The target was the SpoOM protein from Myxococcota, or possibly one domain of it. Its site combined a helix near the N-terminus, an arginine-rich set of strands and the neighbouring loops. All structures and outcomes described here are a model's predictions, plausible but untested by experiment.

Target sequence: MGFSDKMRETLGSEGARLQIAEDDDGWAARVAPGGTAQATLHIAGGTKTARVEGVVLRVFVRHRHWADAQGMELTEQQALELEDRNHLMPAWSREQLSQTRVEVEQDIEPGAEQELTVQVLVPEHCDTTTRACTITLHAQADIRGQIDPTITGKLLVN

Starting minibinder, 65 residues: SESYQFEALLDAMEDIELYFEDGVRVPKALIDRAKRLYKKGSPKIQRILELYWDDFMKEIKKNNQ

This is the structural model for those sequences.
């Protein structure tokens, strides 16, 4: 679990919280490219009643590519043509593949929990395993009066 | 909004964390962007995250040594 995940958890303790239902190793879903994954979300009340407007689910991909010494992305052709191989640098880029909003429009009181089961589209992306791709689900609960809680999960796309 | 600020900072940190996983030197531009986003964060964001921020910066230095 990285620093960003720890920060999300710390923020979540400040109010209403968002979690993805998990197995022993955390939430992960296997999905074919262009398919859908299912996630069960739990929204737990904090110390005050909060209004949950909705939940936004985004699918992100981060993939490894080559860059020049200035940090400019290179195509595979450009990387092969580069005269000085010491100027080939690995880099990562991020792209949002999809976004889905689920309306909730309900209050959640302290001690209460709401469960949402959502379907998430994972568009076809990254046709090569030579570019290592990390695909994640990002969920954000739109809650007035606090910083929106977020949670991420790993998608295993085969 | 504070939610937008927080998400932008976390995105910047996640981008950096990919470099930790592979042991690749983190570019200065990514470090500078994360620092800028942290400094622009609200007092609430900074107060919650200040302990983790120092450890994050130490990890970058360790990774890039």
């Amino acid at each position: 679990m990285g620093f960003s995940d720890k920060m999300r958890e710390t923020l979540g303790s400040e109010g209403a919280r968002l979690q993805i239902a998990e197995d022993d190793d955390g939430w992960a879903a296997r999905v074919a490219p262009g398919g859908t994954a299912q996630a069960t979300l739990h929204i737990a009340g904090g110390t005050k009643t909060a209004r949950v407007e909705g939940v936004v689910l985004r699918v992100f991909v981060r993939h490894r590519h080559w860059a020049d010494a200035q940090g400019m992305e290179l195509t595979e052709q450009q990387a092969l043509e580069l005269e000085d191989r010491n100027h080939l640098m690995p880099a990562w880029s991020r792209e949002q593949l999809s976004q889905t909003r689920v309306e909730v429009e309900q209050d959640i009181e302290p001690g209460a929990e709401q469960e949402l089961t959502v379907q998430v589209l994972v568009p076809e992306h990254c046709d090569t395993t030579t570019r290592a791709c990390t695909i994640t689900l990002h969920a954000q609960a739109d809650i007035r009066g606090q910083i929106d809680p977020t949670i991420t999960g790993k998608l295993l796309v085969n | 909004s504070e939610s937008y600020q927080f998400e932008a900072l976390l995105d910047a940190m996640e981008d950096i964390e990919l470099y930790f996983e592979d042991g690749v030197r983190v570019p200065k531009a990514l470090i500078d962007r994360a620092k800028r986003l942290y400094k622009k964060g609200s007092p609430k964001i900074q107060r919650i995250l200040e302990l983790y921020w120092d450890d994050f910066m130490k990890e970058i230095k360790k990774n890039n040594q």

The binder engaged the site mainly through helices 1 and 3. Both lay against the target helix bearing Phe3, Met7 and Leu11, and helix 1 also reached target Arg62, Trp92 and Arg94. Each mutant of the binder was compared with the reference, the best design so far, initially this starting sequence.

Methionine in place of Phe6, with valine in place of Ile48, left the prediction about level. Met6 kept target Leu11 and Ile147 but lost Met7, while Val48 still met target Thr10 and Leu11. Somewhat smaller hydrophobic residues apparently sufficed here.

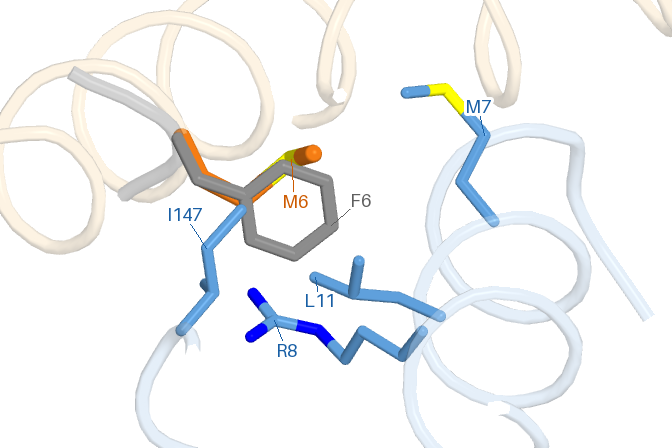
Methionine in place of Phe6, with the old side chain gray, the new one orange, and target Met7, Arg8, Leu11 and Ile147 blue. Only one of the repeated predictions is pictured each time, with dashes for its possible hydrogen bonds; only those that persist from model to model count as bonds in the text.

Valine in place of Tyr19 scored below the reference. The tyrosine, on helix 1, had rested against target Trp92, whereas the valine could not be placed reliably. A short, branched side chain probably could not reproduce the packing between two aromatic rings.

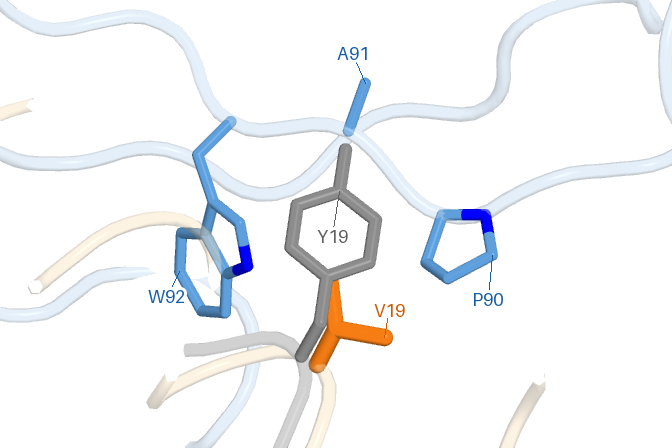
Valine in place of Tyr19, beside target Pro90, Ala91 and Trp92.

Methionine in place of Ser3 and leucine in place of Glu17 brought a large predicted loss. Ser3 had hydrogen-bonded to the backbone of target Asp148, and Glu17 to target Ser4 and the backbone of Phe3. Neither hydrophobic replacement could be expected to make those bonds, although their modelled positions were uncertain and their effects could not be separated.

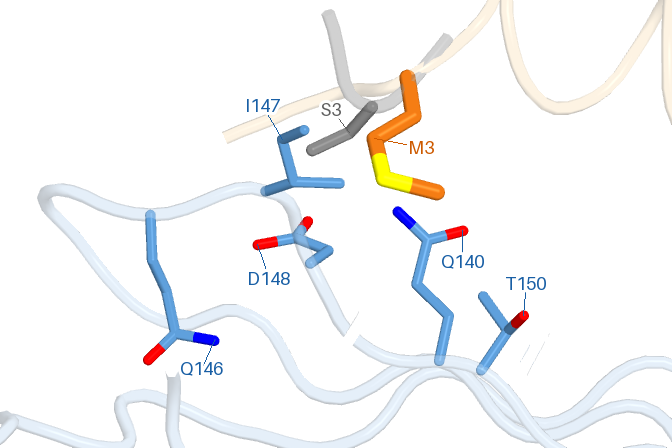
Methionine in place of Ser3, near target Gln146, Ile147 and Asp148.

Lysine in place of Glu17 scored about the same as the reference. Lys17 lay against target Met1 and gave up the glutamate's hydrogen bonds. Binder Glu14 lost its salt bridges but bonded to target Ser4, perhaps compensating. An acid at position 17 therefore seemed dispensable.

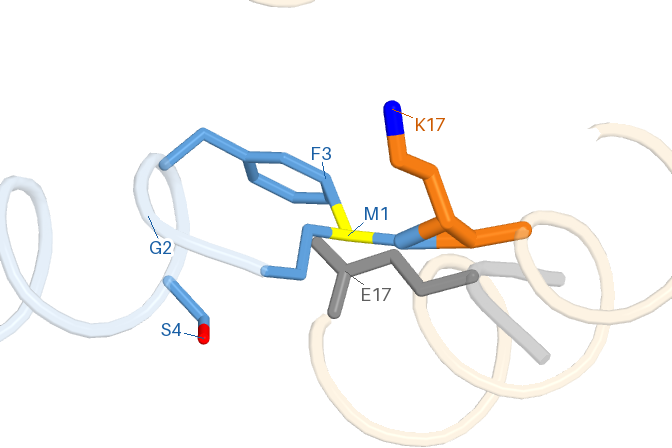
Lysine in place of Glu17, with target Met1, Gly2, Phe3 and Ser4.

Tryptophan in place of Phe20, leucine in place of Ile48 and tyrosine in place of Phe56 made little predicted difference. Both new rings still packed against target Phe3, which seemed to accept varied aromatic partners. Leu48 retained target Leu11 but not Thr10.

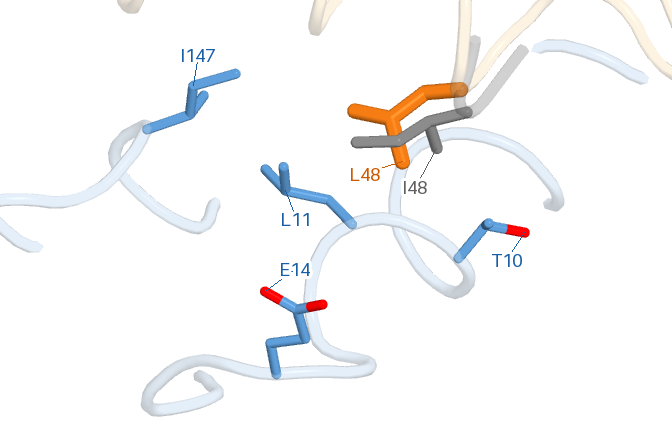
Leucine in place of Ile48, near target Thr10, Leu11, Glu14 and Ile147.

With tryptophan in place of Ile48, the mutant came out behind in the prediction. Trp48 touched target Leu11, but both it and binder Tyr52 lost their packing on target Thr10. Since Leu48 had given up Thr10 without evident cost, the ring's bulk was a likelier cause than the lost contact at position 48.

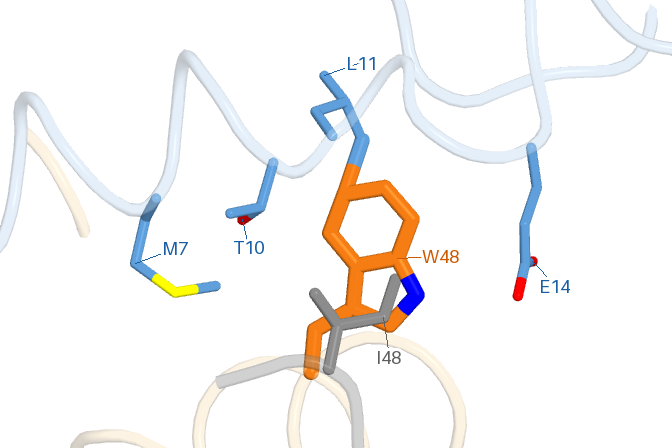
Tryptophan in place of Ile48, beside target Met7, Thr10, Leu11 and Glu14.

Aspartate in place of Glu2, alanine in place of Ser3 and glutamate in place of Asp11 were predicted to diminish binding. Asp2 lost contact with target Ile147, and Ala3 lacked the hydroxyl that had bonded to target Asp148. Glu11 preserved the salt bridge to target Arg94, so suspicion fell on the other two edits.

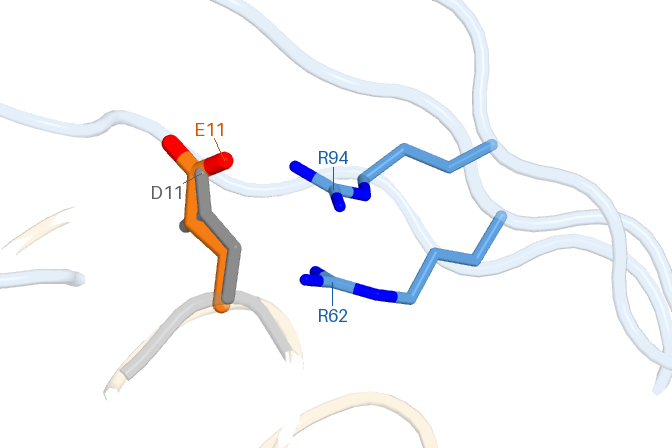
Glutamate in place of Asp11, with target Arg62 and Arg94.

A mutant with histidine in place of Ile48, valine in place of Asp55 and glutamate in place of Phe56 scored below the reference. His48 kept only target Leu11, Val55 left target Phe3, and Glu56 set a charge against that ring. Binder Glu17 also lost its bonds to target Ser4. Polar groups probably suited these hydrophobic surfaces poorly.

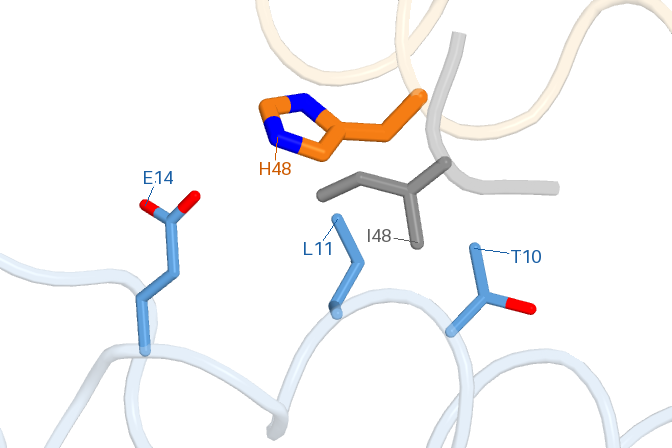
Histidine in place of Ile48, near target Thr10, Leu11 and Glu14.

Tryptophan in place of Glu7, phenylalanine in place of Ile45 and arginine in place of Glu59 gave a predicted loss. Trp7 exchanged a salt bridge with target Arg58 for packing there and a hydrogen bond to target His138. Phe45 lost target Ile147, while Arg59 stayed on target Phe3. The new contacts apparently did not repay those surrendered.

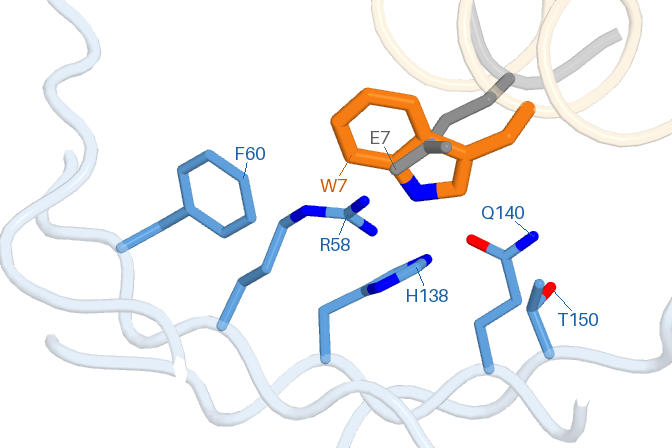
Tryptophan in place of Glu7, among target Arg58, Phe60, His138 and Thr150.

Glutamate in place of Asp11, glutamate in place of Asp22 and glycine in place of Glu50 came out ahead in the prediction, and this mutant became the reference. Glu11 held target Arg94, while Glu22 stayed on target Trp92 and moved its salt bridge from Arg64 to Arg131. Position 50 had no stable target contact before or after. Longer acids may have reached the arginines more comfortably, but no edit was tested alone, and Glu11 had also appeared in a losing mutant.

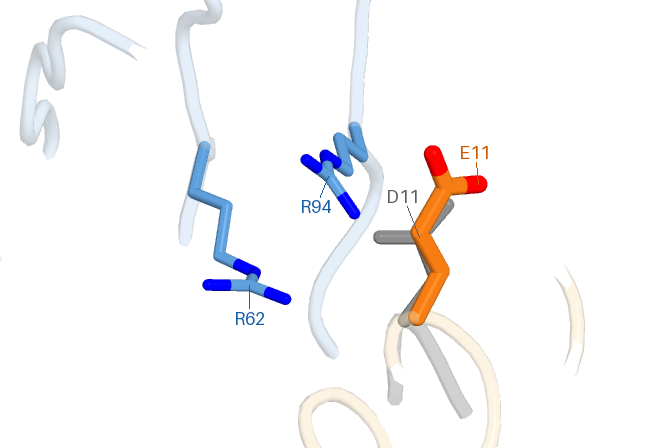
Glutamate in place of Asp11, beside target Arg62 and Arg94.

Asparagine in place of Glu22, leucine in place of Phe56 and asparagine in place of Glu59 roughly tied with the new reference. Asn22 kept target Trp92 and Leu56 kept target Phe3, which Asn59 no longer reached. The salt bridges to target Arg131 and Arg94 at binder positions 22 and 11 disappeared, suggesting that neither was essential.

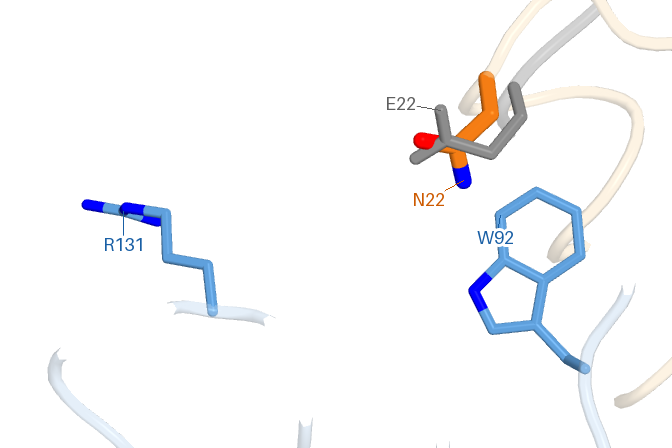
Asparagine in place of Glu22, with target Trp92 and Arg131.

Proline in place of Ser3, lysine in place of Glu14 and lysine in place of Leu18 came out behind in the prediction. Pro3 lost the bond to target Asp148, Lys14 lost the salt bridge to target Arg8, and Lys18 remained against target Arg62 and Trp92. Repulsion by the arginines and the missing hydroxyl were both plausible causes.

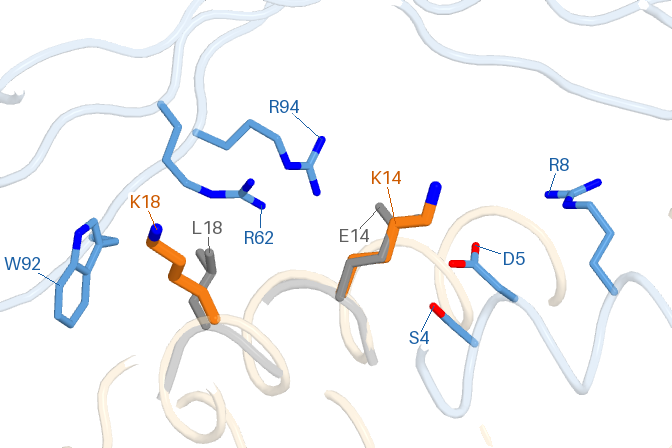
Lysines in place of Glu14 and Leu18, near target Ser4, Arg8, Arg62 and Trp92.

Phenylalanine in place of Tyr19 and tyrosine in place of Phe56 left predicted binding essentially unchanged. The rings still met target Trp92 and Phe3, respectively. Set beside the valine mutant, this suggested that position 19 depended on its ring more than its hydroxyl.

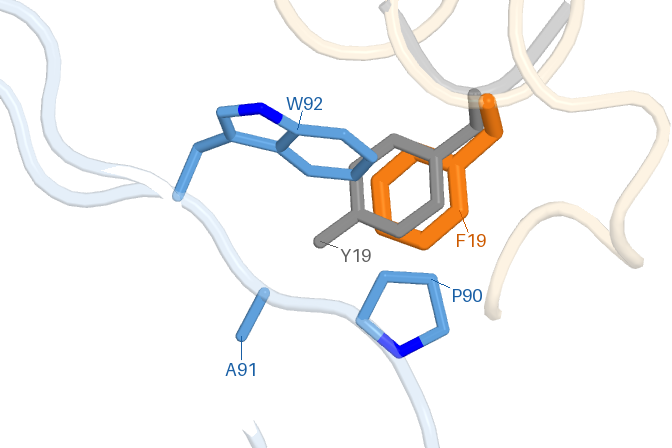
Phenylalanine in place of Tyr19, beside target Pro90, Ala91 and Trp92.

Tryptophan in place of Phe6, tyrosine in place of Met13 and glutamine in place of Tyr52 scored on a par with the reference. Trp6 kept the old partners, Tyr13 added target Phe3 and Ser4, and Gln52 preserved the hydrogen bond to target Thr10. Losses elsewhere, including binder Lys44 leaving target Ile147, may have offset the additions.

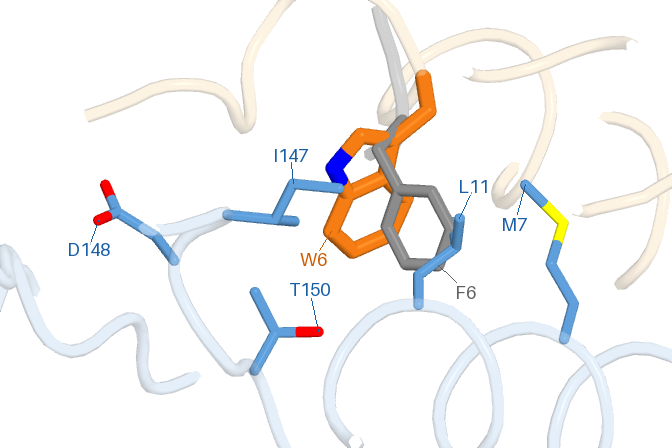
Tryptophan in place of Phe6, near target Met7, Leu11 and Ile147.

Alanine in place of Leu10 was about neutral in the prediction. The leucine had packed against target Ser4, Met7 and Arg8, which alanine only grazed. Binder Phe6 picked up target Arg8, possibly making up the difference.

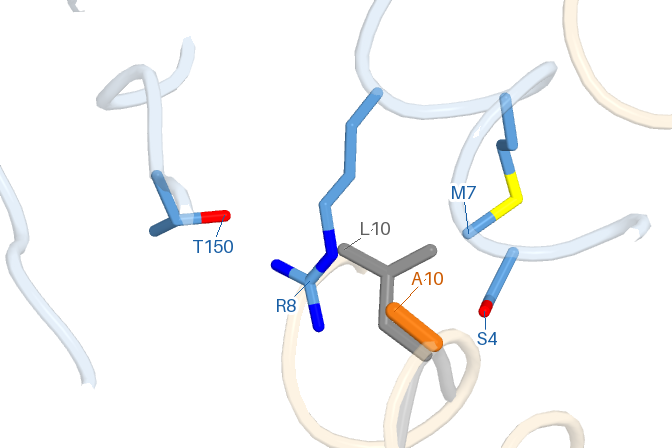
Alanine in place of Leu10, with target Ser4, Met7 and Arg8.

Valine in place of Met13 produced a large predicted gain and was carried into the reference. Methionine had touched only target Met7, whereas valine met Phe3, Ser4 and Met7. Binder Arg47 also gained a salt bridge to target Glu14, and binder Ile48 regained target Leu11. Tyr13 had reached the same partners as valine in a neutral mutant, so a compact fit probably mattered more than the contacts alone.

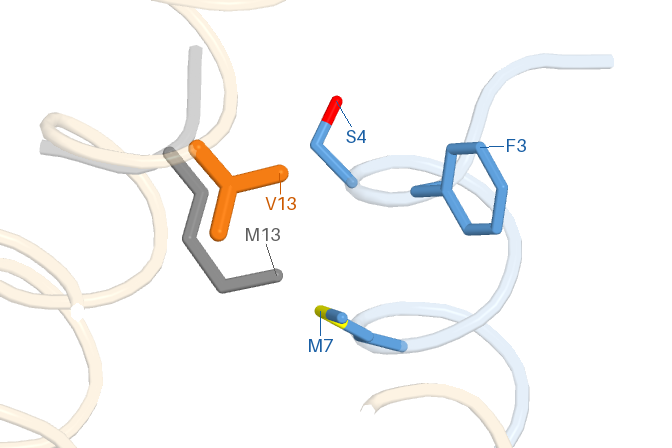
Valine in place of Met13, beside target Phe3, Ser4 and Met7.

Methionine in place of Val13, with alanine in place of Leu49, was predicted to boost binding further, and the mutant became the reference. Met13 again touched only target Met7, which Ala49 retained and binder Phe6 and Leu9 now joined. Only Ala49 distinguished this mutant from the previous Met13 reference, so it accounted for the advance over that design. Shrinking either position 13 or 49 may have relieved crowding around target Met7.

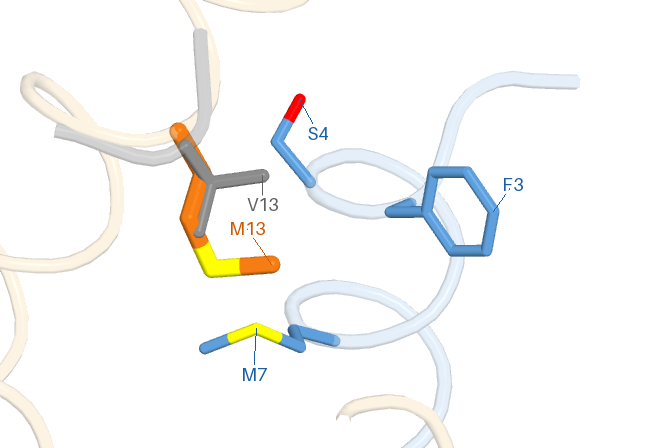
Methionine in place of Val13, beside target Phe3, Ser4 and Met7.

This mutant was the best overall, scoring far above the start with a confidently modelled interface. It carried glutamate in place of both Asp11 and Asp22, alanine in place of Leu49 and glycine in place of Glu50.

Final sequence: SESYQFEALLEAMEDIELYFEEGVRVPKALIDRAKRLYKKGSPKIQRIAGLYWDDFMKEIKKNNQ

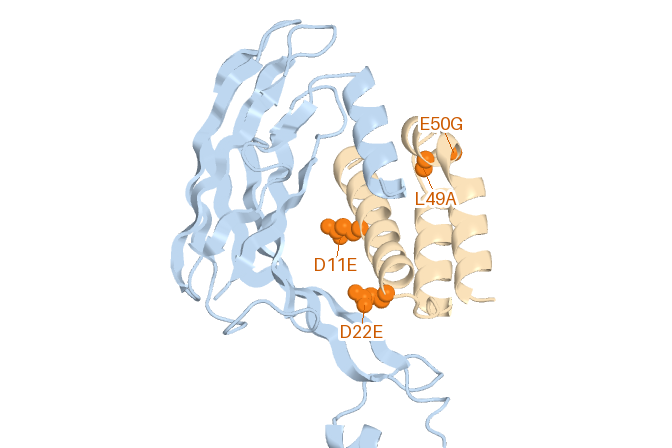
The final complex, with the target pale blue, the binder pale orange and side chains that differ from the start as orange spheres.

Against this target, the predictions favored a hydrophobic but uncrowded surface around target Met7 and Leu11, built from binder positions 6, 13, 48 and 49. Valine at 13 or alanine at 49 gave the best-supported gains, though the two were never combined. Position 48 preferred a medium aliphatic residue, while position 10 tolerated alanine. The predictions also favored an aromatic ring at 19 against target Trp92, hydrophobic residues at 20 and 56 around target Phe3, and acids along helix 1 facing the arginines, although several individual salt bridges were expendable. Serine at 3 seemed worth keeping, since every mutant lacking it fell behind, always alongside other edits. The choices to avoid were valine at 19 and tryptophan at 48 and, less certainly, lysines at 14 and 18, a charge at 56 and bulky rings at 7 and 45.